# Designing a minibinder for a DNA polymerase beta domain

How can a small helical protein grip a surface that mixes exposed aromatic rings with charged side chains? Covering the rings is favorable, but a charge that loses its surrounding water needs a polar partner in return. This is the problem posed by the target, a DNA polymerase beta domain protein region from Natranaerobiales.

Target sequence: MEVKKICEILSDYFSKEEKVACVYLFGSTVNDDVKKNNDIDVAILFEENCSSFNRFDKRLEYASKLEDIFQKEVDVVNLESCDLYFIRQVMLNNILVLEKNRDRRVSFEVKQRKLFFDMKHLYDRYYDQMLKRLERGEEDG

Starting binder, 76 residues: MRELFDRRFAAAERLLARVKNPEAKRILQKLLSEQEREVYSKHVDEAENEPTPLSISRARSALGEVESIAREALNQ

Structure prediction before any mutation:
Amino acid sequence: MEVKKICEILSDYFSKEEKVACVYLFGSTVNDDVKKNNDIDVAILFEENCSSFNRFDKRLEYASKLEDIFQKEVDVVNLESCDLYFIRQVMLNNILVLEKNRDRRVSFEVKQRKLFFDMKHLYDRYYDQMLKRLERGEEDG
Amino acid sequence: MRELFDRRFAAAERLLARVKNPEAKRILQKLLSEQEREVYSKHVDEAENEPTPLSISRARSALGEVESIAREALNQ
């Protein structure tokens, strides 16, 4: 399925979702490797007044419904609850599928960029050490 | 990473028995479902099988959601 069609389906689906501020498509689908990776990765920025429980409910609902529509795995993330490094990676390479609240989106992206650069050296060191442990095959426990 | 996953879910399961708020209980039951455990487990598996900054941070994001939901349920 072409990226353009994926975006159209996502935009139509989320257009009625009042607590969704914007929707991003990210991951391998954006990198033009759709045939090598069939997963669809969707990031949701919810409105600020959407409770954490409602965000969780909606994330589950969206994943289930979109998997039925696309007939393949769909990973939906609540972007604001994600790790700062992960948020930065999504922001670097995405397609903005739908924007229902521009002020919310811009404010979020500016804040996350600032937070990321404030913490960059700590994140670089942390992930370097984590990668070394995993490459050695060490198990937690 | 797998052990942290197991601990986070065990903690959420113990919390379910003590939570009285019906909405919080319902949310914890959804979190503890086999379908959702499998989703989180997939991300942990990906980080362990192909360790990159991205796959590790994605697994951390998933585990962070579990902790966030459990903490919110405790505050209800």

All structures and binding outcomes here are computed, so they are plausible estimates and not measurements. Each step makes one or more replacements in the running best, which at first is the starting binder. Target residues are always labelled as such; all others belong to the binder.

## 1. R58P

Would the R58P variant outcompete the running best for the target?

Prediction: No, plausibly it would lose. In helix 4, R58 forms salt bridges with target D41 and D75 and rests against target F86. Proline keeps none of these contacts, and the bridge from K42 to target D39 also disappears. A few new contacts form elsewhere, but they apparently cannot offset the missing charge and the strain that proline tends to put on a helix.

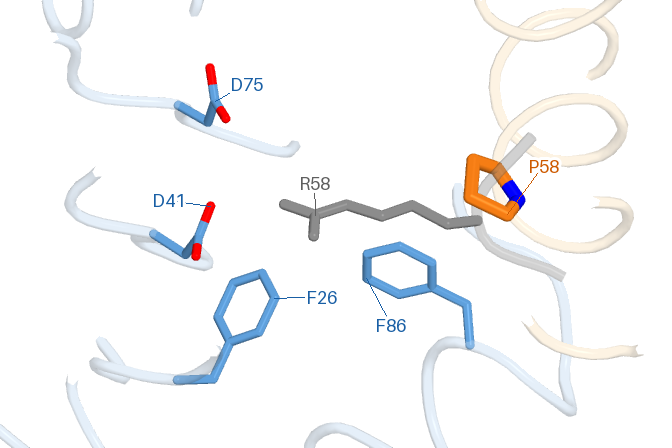
R58P beside target D41, D75 and F86, with the old side chain gray, the new one orange and target residues blue. In every panel, a dashed line is a polar contact in that particular model; only those that persist from model to model count as bonds in the text.

## 2. R60A/S61R/E72D

Is it correct to say that R60A/S61R/E72D outperforms the running best in binding?

Prediction: No, it underperforms by a wide margin. Beforehand, in helix 4, R60 pairs with target D83, S61 touches target C82 and hydrogen-bonds to the backbone of target D83, and E72 lies against target F53. The variant cannot be placed reliably on the target. Arginine may be too bulky for the serine's place, though any of the three replacements could contribute.

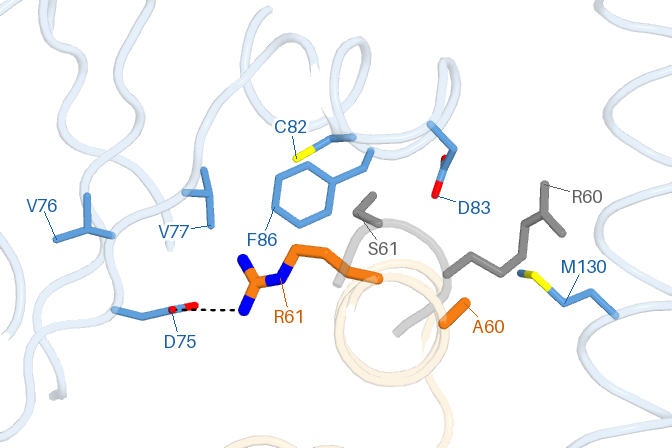
S61R and R60A, with target residues including C82, D83 and F86.

## 3. S57T

Is S57T an upgrade over the running best for binding?

Prediction: No, it's a downgrade. S57 in helix 4 sits against target Y85 and F86. Threonine keeps both contacts and also reaches target D83, so the contacts do not explain the loss. Its branched side chain may suit this helical position less well.

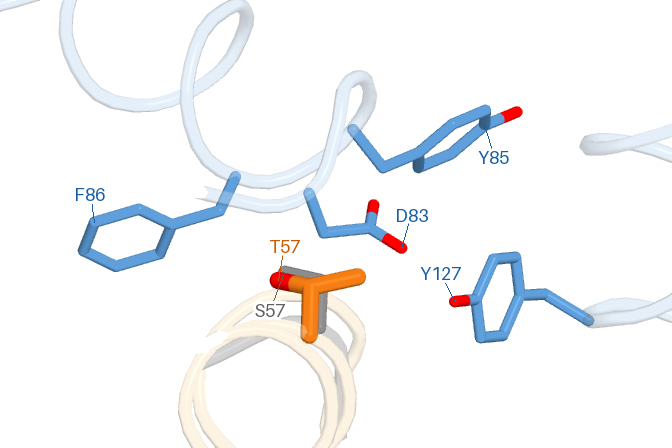
S57T among target D83, Y85, F86 and Y127.

## 4. M1H/E3D/L31F

Would M1H/E3D/L31F beat the running best in a contest for the target?

Prediction: No, it would probably lose badly. M1 and E3, at the start of the chain, have no lasting target contact, while L31 in helix 2 meets target F56. No dependable bound arrangement emerges for the variant. Crowding by the larger phenylalanine is a reasonable guess, but L31F is not tested alone.

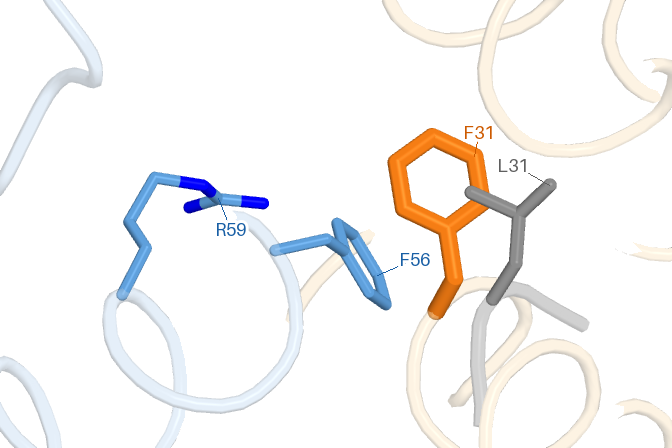
L31F near target F56 and R59.

## 5. E23L/A47G/E72D

Is it fair to say that E23L/A47G/E72D binds better than the running best?

Prediction: No, it falls far short. E23 in helix 2 and E72 in helix 4 both lean on target F53, whereas A47 in helix 3 has no stable partner on the target. The variant's position is uncertain. Aspartate shortens the reach toward the ring and glycine can loosen a helix, but neither effect can be separated from that of E23L.

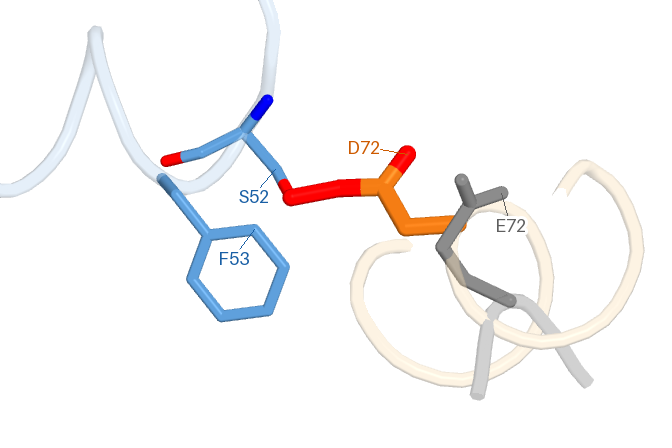
E72D beside target S52 and F53.

## 6. A24S

Does A24S upgrade the binding of the running best?

Prediction: No, it's a sideways move. Alanine and serine both contact target F53 from helix 2. The position seems to accept either small side chain, with no evident benefit from the hydroxyl, and A24 stays.

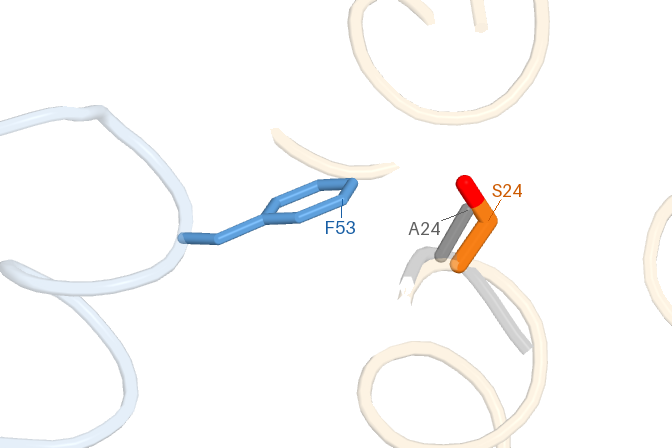
A24S next to target F53.

## 7. L4Q/E36I/T52S

Would L4Q/E36I/T52S outcompete the running best?

Prediction: No, plausibly it would lose heavily. E36 in helix 3 forms a salt bridge with target R59 and touches target L60. Neither L4 in helix 1 nor T52 in a loop engages the target consistently. The variant yields no trustworthy complex. Isoleucine cannot supply the salt bridge, which may matter, although the other replacements could disturb the binder's own fold.

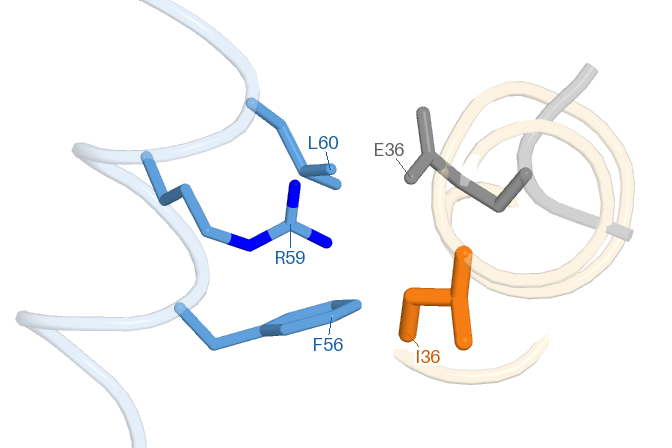
E36I near target F56, R59 and L60, with the variant overlaid on the earlier design's pose.

## 8. R26S/K42A/R58N

Is it correct that R26S/K42A/R58N outperforms the running best?

Prediction: No, it underperforms severely. All three original residues meet acids: R26 in helix 2 pairs with target D57, K42 in helix 3 with target D39 and E73, and R58 in helix 4 with target D41 and D75. With shorter, neutral side chains, the binder finds no convincing placement. Losing so much charge pairing at once is the likely cause.

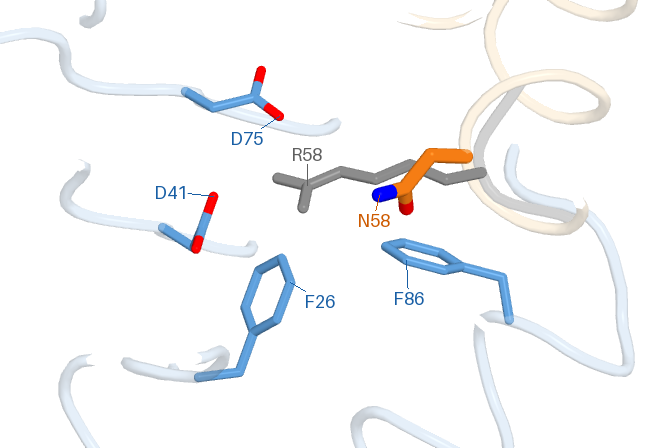
R58N near target F26, D41, D75 and F86, with the variant superimposed on the earlier design's pose.

## 9. K42V

Is K42V an upgrade for binding?

Prediction: No, it's a steep downgrade from the running best. Valine has neither the length nor the charge to bridge from helix 3 to target D39 and E73, and this replacement alone leaves the binding mode unresolved. The lysine's salt bridges therefore appear to be an important anchor.

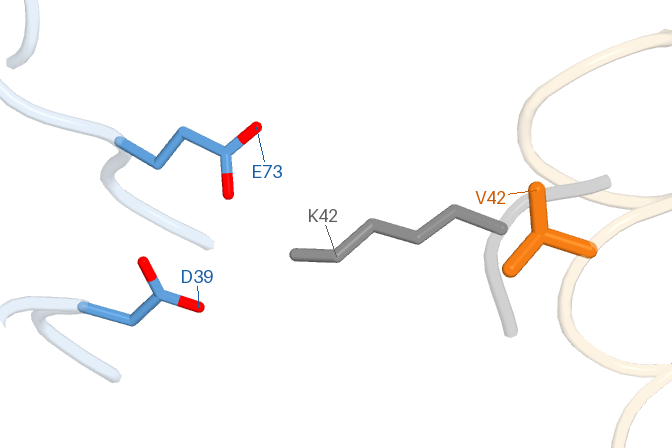
K42V with target D39 and E73.

## 10. R2H/I27L/E72R

Would R2H/I27L/E72R win the target from the running best?

Prediction: No, it would be expected to trail far behind. I27 in helix 2 nestles against target F53 and F56, and E72 in helix 4 also meets target F53. R2 in helix 1 has no persistent target contact. The variant's docking is too uncertain to read. Altered packing around the rings is a possible cause, but no single replacement can be blamed.

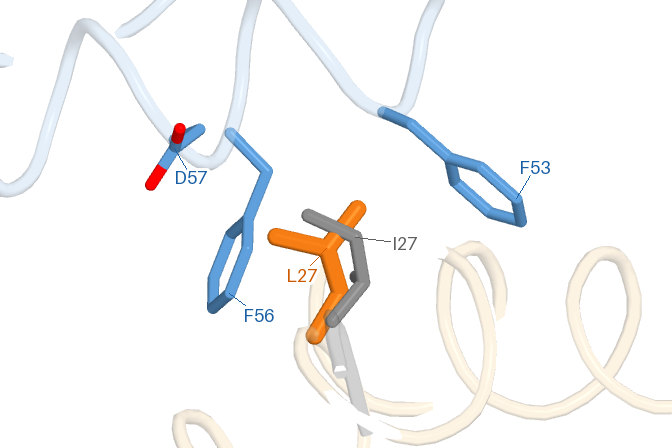
I27L beside target F53, F56 and D57.

## 11. E65M

Is it accurate to say that E65M outperforms the running best?

Prediction: No, it does much worse. E65 in helix 4 lies against target F56 and R59 and forms a salt bridge with that arginine. With methionine, no reliable complex is found. Since methionine is also long and flexible, the negative charge is probably what is missed. The starting binder is still the running best.

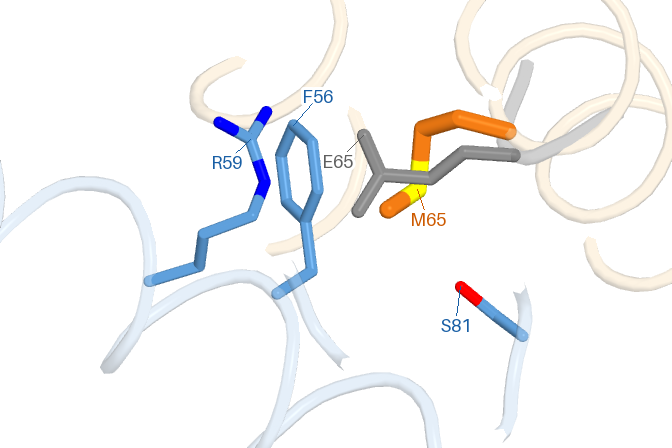
E65M near target F56, R59 and S81, with the variant laid over the earlier design's pose.

## 12. A62Y

Is A62Y an upgrade over the running best for binding?

Prediction: Yes, it's an upgrade. A62 in helix 4 makes no sustained contact, whereas tyrosine reaches V77 on a target strand. The ring plausibly fills unused space and covers nonpolar surface. The A62Y variant becomes the running best.

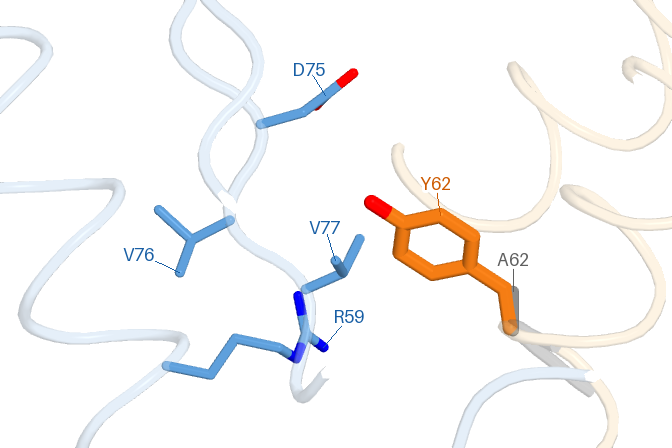
A62Y with target R59, D75, V76 and V77.

## 13. T52S/S68A/I69V

Would T52S/S68A/I69V outcompete the new running best?

Prediction: No, plausibly it would lose. Loop position 52 and helix 4 position 68 have no regular target contact before or after. In the running best, I69 in helix 4 touches both target F53 and F56, but the smaller valine reaches only the latter. That lost contact is the most visible explanation, though the other replacements may contribute.

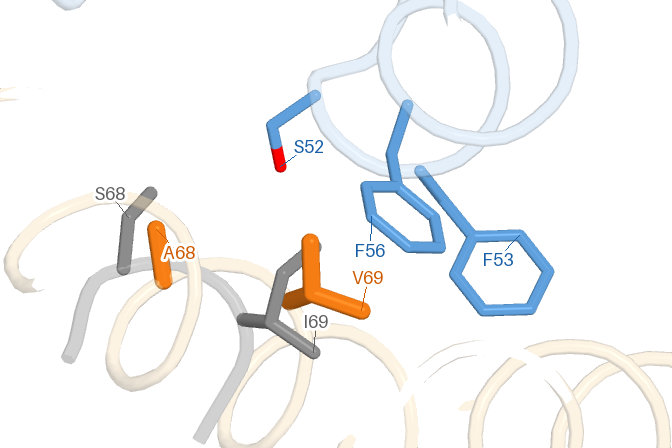
I69V and S68A near target S52, F53 and F56.

## 14. R60K

Is it correct to say that R60K binds better than the running best?

Prediction: No, performance is on par. R60 in helix 4 now only grazes target D83, and lysine settles against that residue. Meanwhile, Y40 loses its hydrogen bond to target R59, and Y62 its contact with target V77. Gains and losses may cancel, or the benefit of Y62 may go beyond that one contact. R60 is kept.

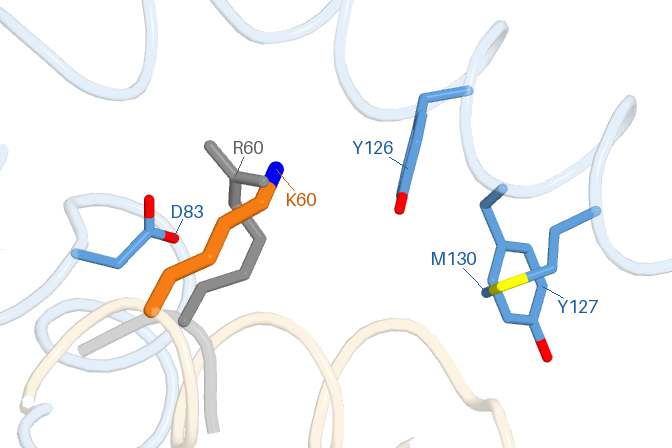
R60K among target D83, Y126, Y127 and M130.

## 15. E48I/I56V/I69L

Is E48I/I56V/I69L a binding upgrade over the running best?

Prediction: Yes, it's an improvement. E48 in helix 3 and I56 in helix 4 have no firm target contacts. Afterward, I48 touches target E139, and V56 sits against a nonpolar patch formed by target Y127, M130, L131 and L134. L69 keeps contact with target F53 and F56. Elsewhere, R2 gains a backbone hydrogen bond to target E139, while a few contacts lapse, including that of E65 with target F56.

Valine is smaller than isoleucine, so its new contacts suggest a shift in how the two proteins meet. Removing a negative charge near the target's acidic tail may also help. The credit cannot be divided, and all three replacements are carried forward.

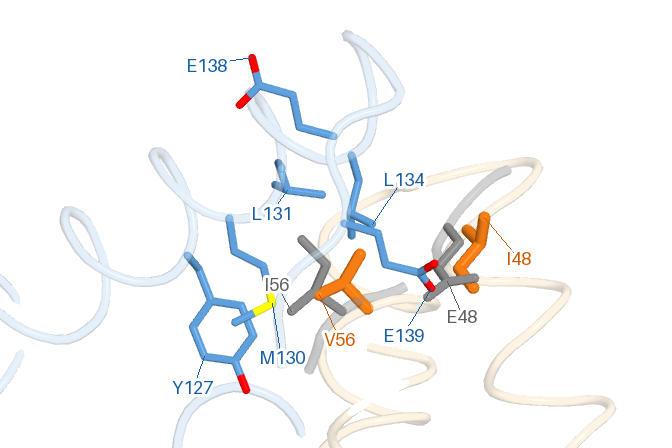
I56V and E48I with target Y127, M130, L131, L134, E138 and E139.

## 16. E36Q/I48E/L69V

Would E36Q/I48E/L69V outcompete the running best for the target?

Prediction: No, it would likely lose by a large margin. In helix 3, Q36 touches target L60 just as E36 does, but the restored E48 loses contact with target E139. The backbone hydrogen bond between R2 and that residue goes too. In helix 4, V69 again fails to reach target F53. Repulsion from the acidic tail and thinner aromatic packing would fit steps 13 and 15, though neither is isolated.

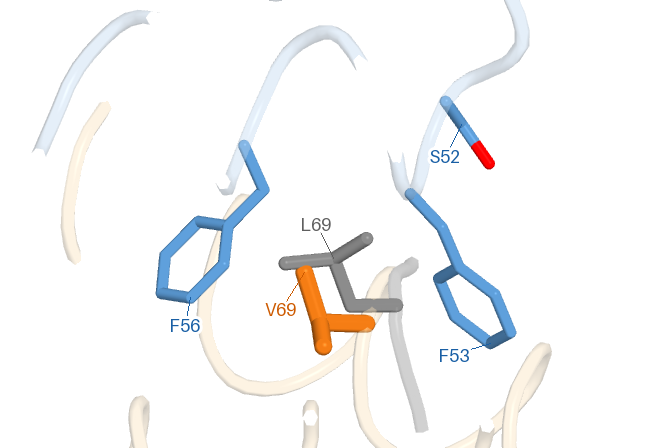
L69V beside target S52, F53 and F56.

## The resulting design

The overall best comes from step 15. It carries E48I/I56V/A62Y/I69L and is predicted to bind far better than the starting binder, with a confidently modelled interface.

Final sequence: MRELFDRRFAAAERLLARVKNPEAKRILQKLLSEQEREVYSKHVDEAINEPTPLSVSRARSYLGEVESLAREALNQ

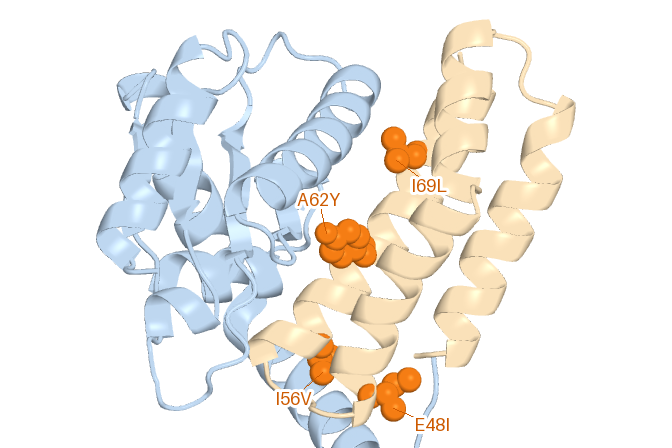
The final complex, with the target pale blue, the binder pale orange and side chains that differ from the start shown as orange spheres.

## What does this target want from a binder?

The predictions favor matched charges: K42 against target D39 and E73, R58 against target D41 and D75, and E65 against target R59. Single replacements support each of these, although proline at 58 may also affect the helix. R26 and K30 pair with target D57 but are not tested individually.

They also favor well-fitted nonpolar packing. I27, L31 and leucine or isoleucine at 69 cover the patch formed by target F53 and F56, beside a small residue at 24. Tyrosine at 62, the only individually demonstrated gain, meets target V77 and hydrogen-bonds to target D75 in the final model. V56 against the target's last helix and I48 near its tail are favored as part of a group with L69. Serine suits position 57, beside target Y85 and F86.

The computed outcomes argue against neutralizing positions 42, 58 or 65, and against threonine at 57. Less certainly, because the evidence comes from combined replacements, they discourage extra bulk at 31 or 61, an acid at 48, and shorter side chains at 69 or 72.